The target is the PTS system glucose-specific EIIA component.

Target sequence: MGLFDKLKSLVSDDKKDTGTIEIIAPLSGEIVNIEDVPDVVFAEKIVGDGIAIKPTGNKMVAPVDGTIGKIFETNHAFSIESDSGVELFVHFGIDTVELKGEGFKRIAEEGQRVKVGDTVIEFDLPLLEEKAKSTLTPVVISNMDEIKELIKLSGSVTVGETPVIRIKK

Starting minibinder: DTAYERTLPGPEKRRARIRRESLKRLRHLFRRVMRNMRRGDGDDYAAFEAFAAIVREIARLLEADDPAGVEEVFRENFN

Backbone model:
């Protein structure tokens, strides 16, 4: 560890006191408002508040350090609980359960401890763009009643690197 | 009633209120669905899809201005 990295660590200690939690892009693409997803279940925030991503890559990764909850049998969606107590639900596309797992490959396991960027599910984007109703991918916080502030970001994002949401519990 | 709802004519105000309250009920019920999925022994995606189908039917009934139908769907599926 170099001196510059040590200085950054010392300066950033004050930011830990704010309790700000970053959700990192679980897949690459462009951020879209959750309200524009063509499914009332997501657009009306029934399952939670957040954003959606129009995908451009081929994998979904852990958006936080934490523990994988559920990975749906058809491999198109997963839940994760962050070490900070944020519950997330990532659902690739709309009506993608109807593909019965085609185009998805499960990489992680339920209950697995993960760090940001660890691959959870791989997907075949060209196939899914051909066959799915929509590839718009909701990324939502499902325990909103435990969240004091949610800040949605915008623009192009890179899987495992770019923040999409900032939270204060 | 919200500030927006207070600007609406009576029939539209009633519809907006019923919609808002119905969606709020669904959000609370989803938290219970998630908790039950963590306990559940069946297919997790099947539980989610069953809930989603109920949400879509309630949304359809709200668009059709059928509050009695909305209450019947809640009663049949959650009580």
């Amino acid at each position: 560890m170099g001196l510059f990295d040590k200085l950054k660590s010392l300066v950033s200690d004050d930011k830990k006191d704010t309790g700000t939690i970053e959700i990192i892009a679980p897949l690459s693409g462009e951020i879209v408002n959750i309200e524009d997803v063509p499914d009332v279940v997501f657009a009306e925030k029934i399952v939670g508040d957040g954003i959606a991503i129009k995908p451009t890559g081929n994998k979904m990764v852990a958006p936080v350090d934490g523990t994988i909850g559920k990975i749906f049998e058809t491999n198109h969606a997963f839940s994760i609980e962050s070490d900070s107590g944020v519950e997330l639900f990532v659902h690739f596309g709309i009506d993608t359960v109807e593909l019965k797992g085609e185009g998805f490959k499960r990489i992680a396991e339920e209950g697995q401890r993960v760090k940001v960027g660890d691959t959870v599910i791989e997907f075949d984007l060209p196939l899914l763009e051909e066959k799915a109703k929509s590839t718009l991918t909701p990324v939502v916080i499902s325990n909103m009643d435990e969240i004091k502030e949610l800040i949605k970001l915008s623009g192009s994002v890179t899987v495992g690197e770019t923040p999409v949401i900032r939270i204060k519990k | 009633d919200t500030a927006y709802e207070r600007t609406l004519p009576g029939p539209e105000k009633r519809r907006a209120r019923i919609r808002r309250e119905s969606l709020k009920r669904l959000r609370h019920l989803f938290r219970r669905v998630m908790r039950n999925m963590r306990r559940g022994d069946g297919d997790d995606y099947a539980a989610f899809e069953a809930f989603a189908a109920i949400v879509r039917e309630i949304a359809r009934l709200l668009e059709a201005d059928d509050p009695a139908g909305v209450e019947e769907v809640f009663r049949e599926n959650f009580n």

All structures and outcomes here come from comparing computed predictions, not from measurements.

## Mutant 1: position 45

With glutamate in place of the binder's Tyr45, on helix 3, the design outperforms the start in silico. Both side chains lie against the target's Phe72 and Val97, but glutamate also hydrogen-bonds to Thr74 and the backbone of Glu73 and Thr74. These bonds probably explain the gain, and the mutant becomes the reference.

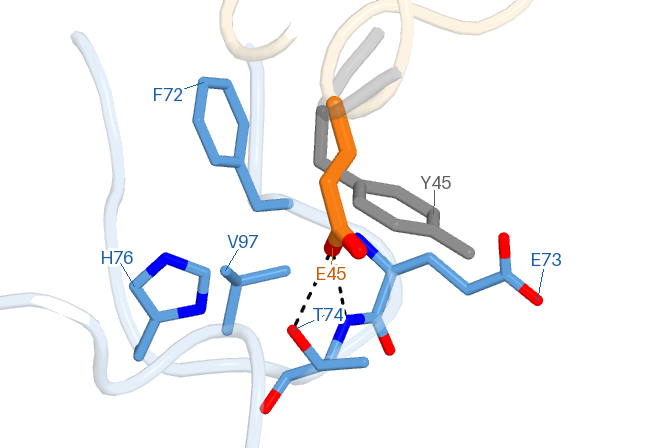
Glutamate (orange) in place of Tyr45 (gray), with target residues in blue, including Phe72, Glu73 and Thr74. Dashes in these pictures mark polar contacts in a single prediction; only those that persist from model to model count as bonds in the text.

## Mutant 2: positions 26, 38 and 49

Proline in place of Leu26, glutamate in place of Arg38 and lysine in place of Glu49 are together predicted to be very damaging. Position 38 loses its salt bridge to target Glu87, although Lys49 gains one to target Glu98. Pro26 still meets target Ile46 but may destabilize helix 2.

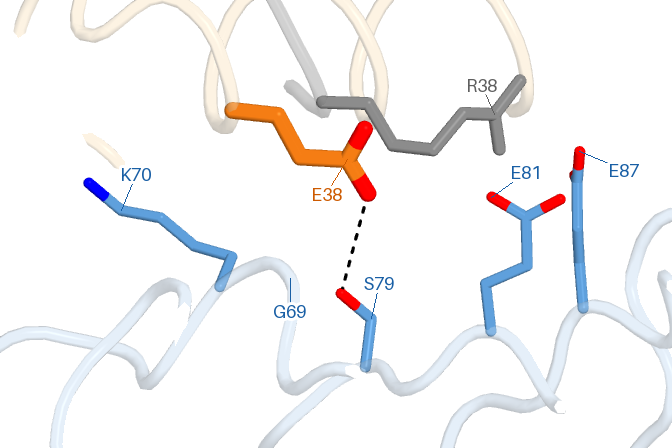
Glutamate in place of Arg38, near the target's Gly69, Ser79 and Glu87.

## Mutant 3: positions 27, 30 and 34

Helix 2 takes tyrosine in place of Arg27, valine in place of Phe30 and arginine in place of Met34, and predicted affinity is much lower. Tyr27 and Val30 only graze the target. Losing Arg27's hydrogen bonds to the backbone of target Glu44 and Lys45 may outweigh Arg34's new salt bridge to target Glu87.

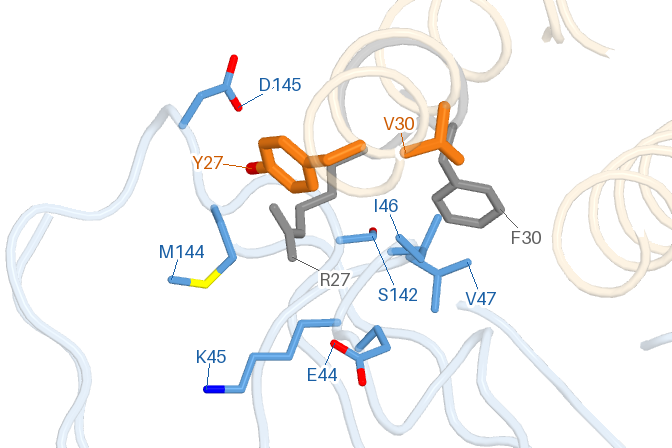
Tyrosine in place of Arg27 and valine in place of Phe30, beside target residues Glu44 to Val47.

## Mutant 4: positions 19, 31 and 49

Glutamine in place of Arg19, valine in place of Arg31 and tryptophan in place of Glu49 are predicted to be tolerated. Salt bridges to the target's Glu44, Asp145 and Glu146 disappear, while Trp49 reaches target Phe72. Either the bridges matter little or new packing compensates.

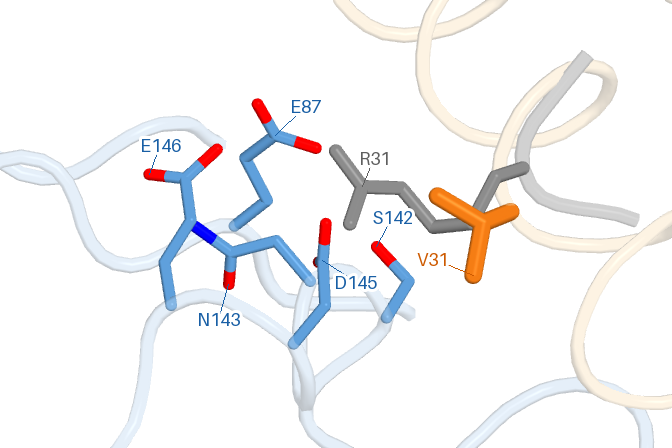
Valine in place of Arg31, near the target's Asn143, Asp145 and Glu146.

## Mutant 5: positions 31, 44 and 48

Predicted affinity holds steady with leucine in place of Arg31, tryptophan in place of Asp44 and tyrosine in place of Phe48. Trp44 trades a salt bridge to the target's Lys70 for wider packing over Phe72 and Phe89. Tyr48 keeps most of the old ring's contacts, suggesting that either aromatic fits.

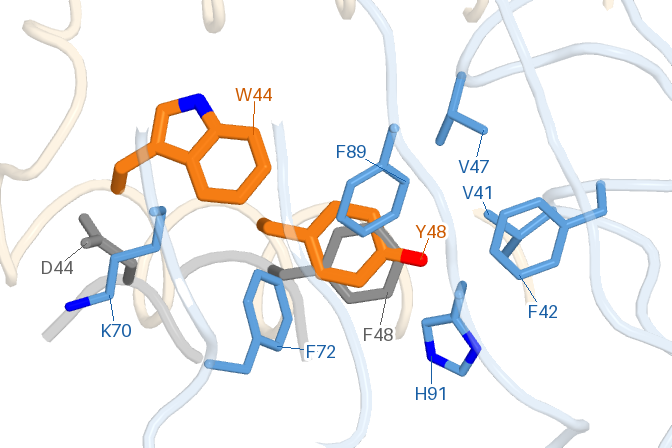
Tyrosine in place of Phe48 and tryptophan in place of Asp44, with the target's Lys70, Phe72 and Phe89.

## Mutant 6: positions 2, 47 and 52

Arginine in place of Thr2, proline in place of Ala47 and serine in place of Ala52 leave the design level with the reference in silico. Positions 2 and 47 make no lasting target contact before or after. Ser52 settles against target Val41, without evident benefit.

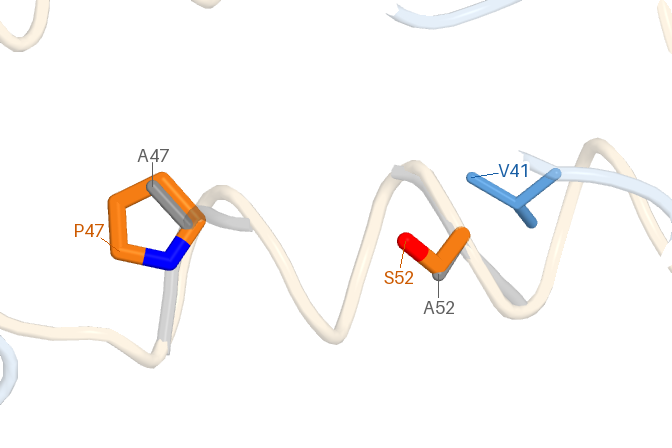
Serine in place of Ala52 and proline in place of Ala47, with the target's Val41.

## Mutant 7: positions 19, 23 and 37

Methionine in place of Arg19, phenylalanine in place of Leu23 and aspartate in place of Met37 are predicted to be tolerated. Position 19 again loses its salt bridge to target Glu44, and position 37 its faint contacts. The larger Phe23 additionally reaches target Val40, perhaps offsetting this.

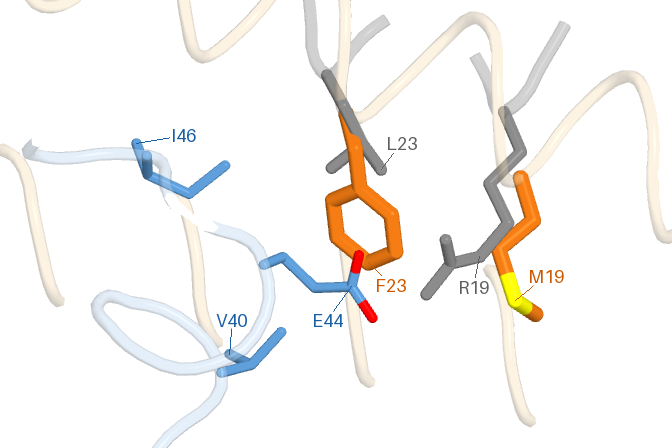
Phenylalanine in place of Leu23 and methionine in place of Arg19, with the target's Val40, Glu44 and Ile46.

## Mutant 8: position 2

Serine in place of Thr2 leaves predicted affinity essentially unchanged. Neither residue engages the target from this loop position.

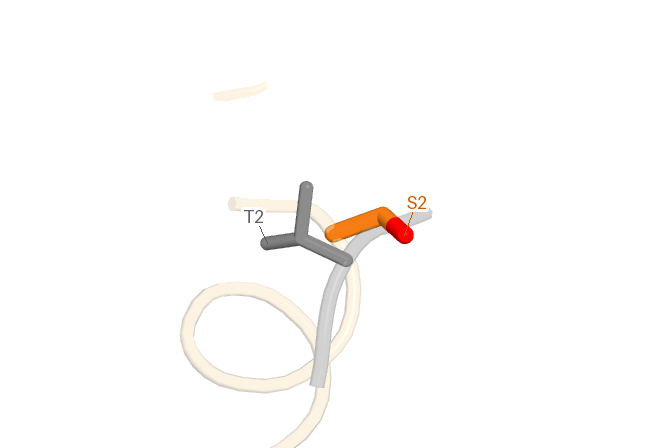
Serine in place of Thr2, with no target residue close enough to show.

## Mutant 9: positions 26, 45 and 55

With valine in place of Leu26, tryptophan in place of Glu45 and leucine in place of Val55, the design is predicted to bind far more weakly. It cannot be placed reliably on the target, so its contacts are unknown. Plausible causes are the loss of Glu45's hydrogen bonds and a poorer fit around target Ile46, where Leu26 and Val55 rest in the reference.

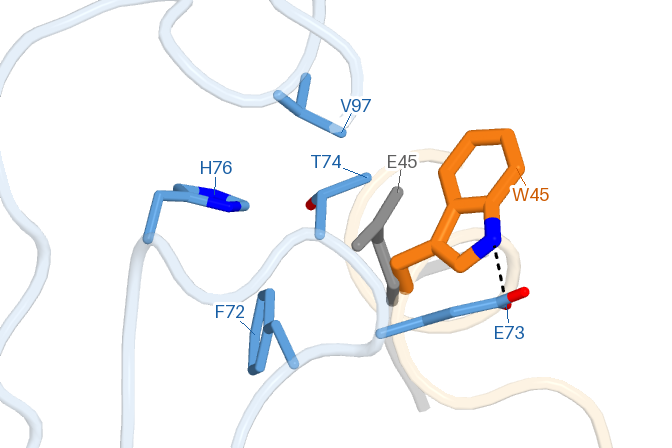
Tryptophan in place of Glu45, with the target's Phe72, Thr74 and Val97.

## Mutant 10: positions 23, 45 and 56

The mutant carrying phenylalanine in place of Leu23 and asparagine in place of both Glu45 and Arg56 underperforms in silico. The shorter Asn45 still bonds to target Thr74 but misses the loop's backbone, and Asn56 lacks the salt bridge to target Asp39. Since Phe23 is tolerated in mutant 7, the asparagines are the likelier cause.

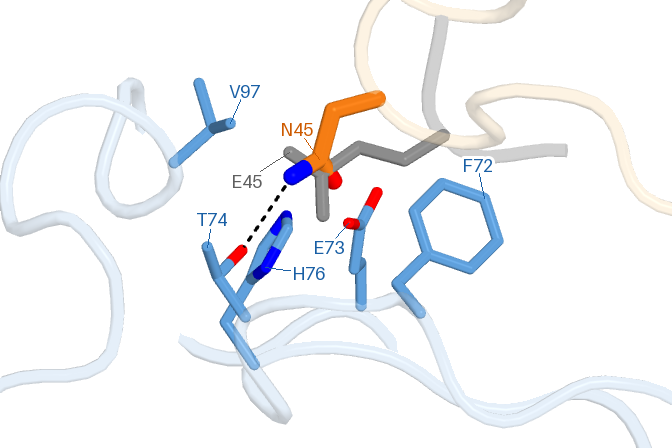
Asparagine in place of Glu45, near the target's Glu73, Thr74 and Val97.

## Mutant 11: positions 13, 24 and 38

Arginine in place of Lys13, glutamate in place of Lys24 and isoleucine in place of Arg38, all on helix 2, are predicted to be advantageous. Positions 13 and 24 stay off the interface, and Ile38 lies against target Glu87 without the former salt bridge. The binder's Met34 now meets the target's Val47 and Phe89, so better hydrophobic packing may be responsible. All three substitutions enter the reference.

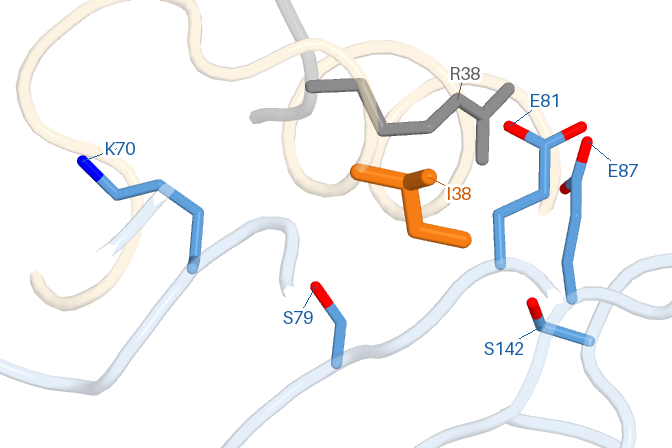
Isoleucine in place of Arg38, near the target's Ser79, Glu81 and Glu87.

## Mutant 12: positions 30, 34 and 42

With glutamine in place of Phe30, tyrosine in place of Met34 and aspartate in place of Gly42, predicted affinity is lower. Tyr34 hydrogen-bonds to the target's Ser142 and Leu88 backbone, while the loop residue Asp42 has no stable partner. Positions 30 and 34 both leave target Val47, possibly uncovering hydrophobic surface.

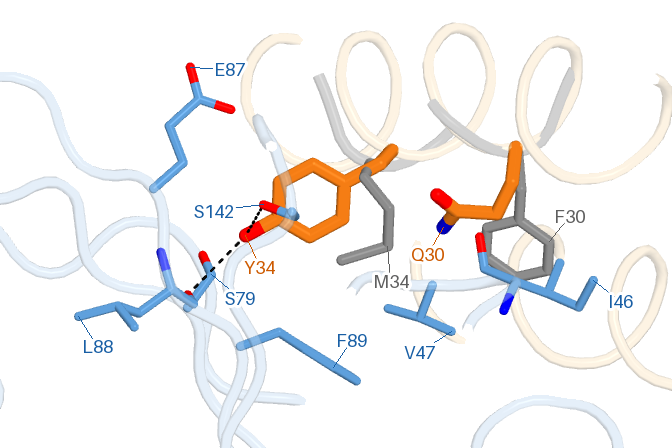
Tyrosine in place of Met34 and glutamine in place of Phe30, with the target's Val47, Leu88 and Ser142.

## Mutant 13: positions 42, 45 and 56

Arginine in place of Gly42, histidine in place of Glu45 and threonine in place of Arg56 are predicted to be damaging. Position 42 still only brushes target Lys70. His45 keeps the packing but not the hydrogen bonds, and Thr56 cannot form a salt bridge with target Asp39. As in mutant 10, these polar losses are the likely cause.

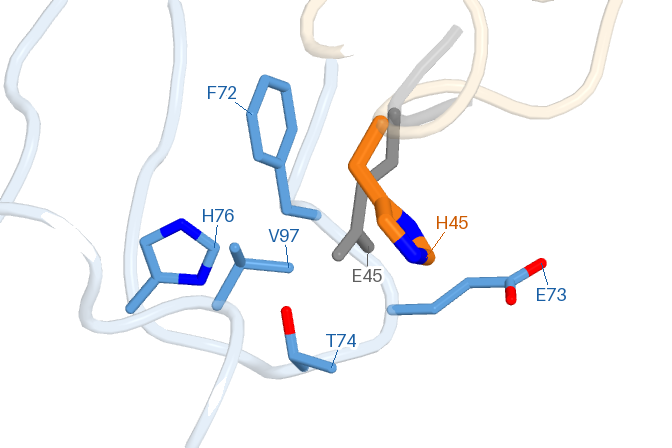
Histidine in place of Glu45, beside the target's Phe72, Thr74 and Val97.

## Mutant 14: positions 23, 27 and 30

Given phenylalanine in place of Leu23, leucine in place of Arg27 and aspartate in place of Phe30, the design is predicted to bind more weakly. Phe23 widens its packing, but Leu27 loses the hydrogen bond to the backbone of target Glu44. Asp30 sets a charge against the target's nonpolar Val47, which is probably also costly.

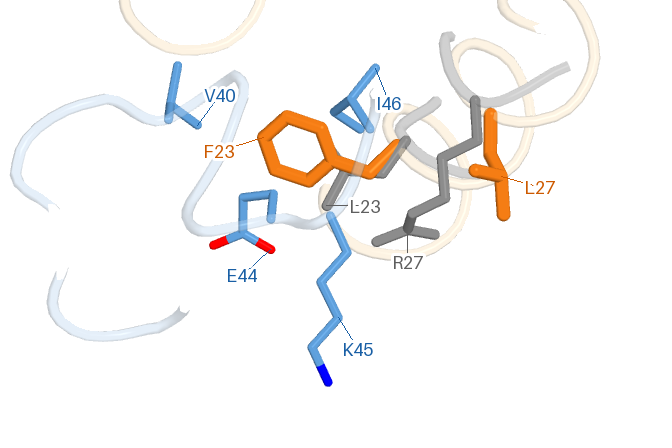
Phenylalanine in place of Leu23 and leucine in place of Arg27, with the target's Val40, Glu44 and Ile46.

## Mutant 15: positions 31, 40 and 56

The combination of glutamate in place of Arg31, asparagine in place of Gly40 and alanine in place of Arg56 underperforms badly in silico. Salt bridges to the target's Asp145 and Asp39 vanish, along with position 56's packing against target Val41. Neutral replacements for Arg31 are tolerated, so suspicion falls on Ala56, or on Glu31's charge near an acidic patch.

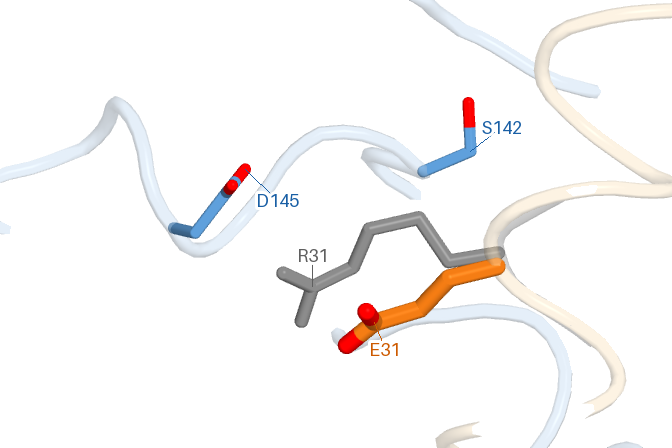
Glutamate in place of Arg31, with the target's Ser142 and Asp145.

## Mutant 16: positions 30, 44 and 76

With glycine in place of Phe30, alanine in place of Asp44 and arginine in place of Glu76, predicted affinity is higher. Ala44 exchanges the salt bridge to target Lys70 for contact with target Phe72. Gly30 hardly reaches the target, and Arg76, on helix 4, stays clear. The binder's Phe48 and Phe51 gain packing against the target's Phe42, Ile46 and Val47, so smaller side chains may let helix 3 seat better. All three substitutions are kept.

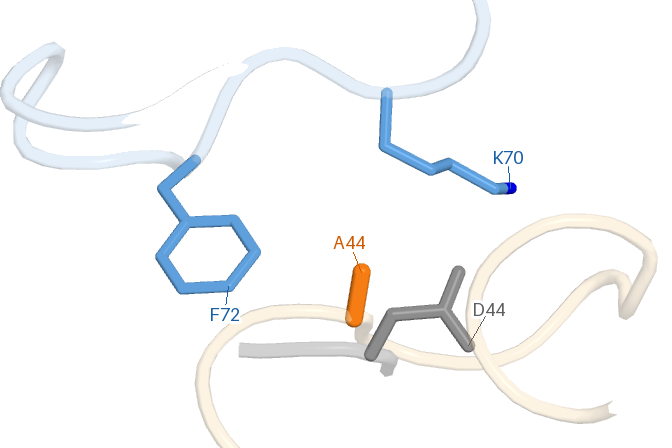
Alanine in place of Asp44, beside the target's Lys70 and Phe72.

## Final design

Mutant 16, which also carries the substitutions of mutants 1 and 11, is the best overall. It is predicted to bind far more tightly than the start, through a confidently modelled interface.

Final sequence: DTAYERTLPGPERRRARIRRESLERLRHLGRRVMRNMIRGDGDAEAAFEAFAAIVREIARLLEADDPAGVEEVFRRNFN

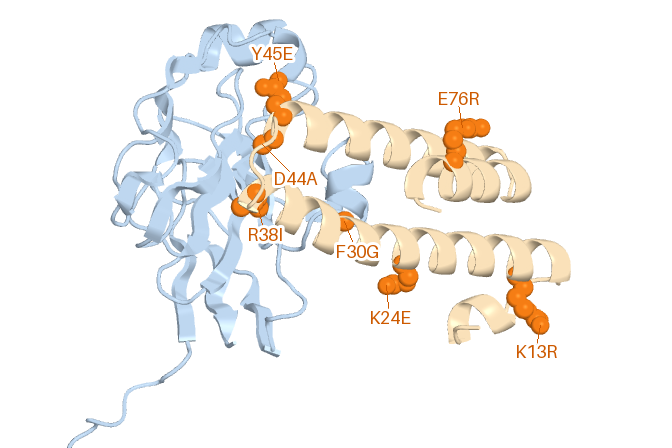
The final complex, with the target pale blue, the binder pale orange and substituted side chains as orange spheres.

## What the predictions favor

The predictions favor hydrophobic binder residues (Leu26, Met34, Phe51, Val55 and an aromatic at 48) over the target's Val41, Ile46, Val47, Phe72 and Phe89. Around this patch, they favor glutamate at binder position 45 to hydrogen-bond with the target's Thr74 loop, the only gain traced to a single substitution. They also appear to favor arginines at 27 and 56, facing target Glu44 and Asp39, though neither is tested alone.

Binder positions 19 and 23 are permissive. Isoleucine at 38, alanine at 44 and glycine at 30 are favored in their combinations, although mutants with valine, glutamine or aspartate at 30 underperform. The combined mutants also argue against replacing Leu26 or Glu45, and against acidic residues at 31 or 38, where the target is itself acidic.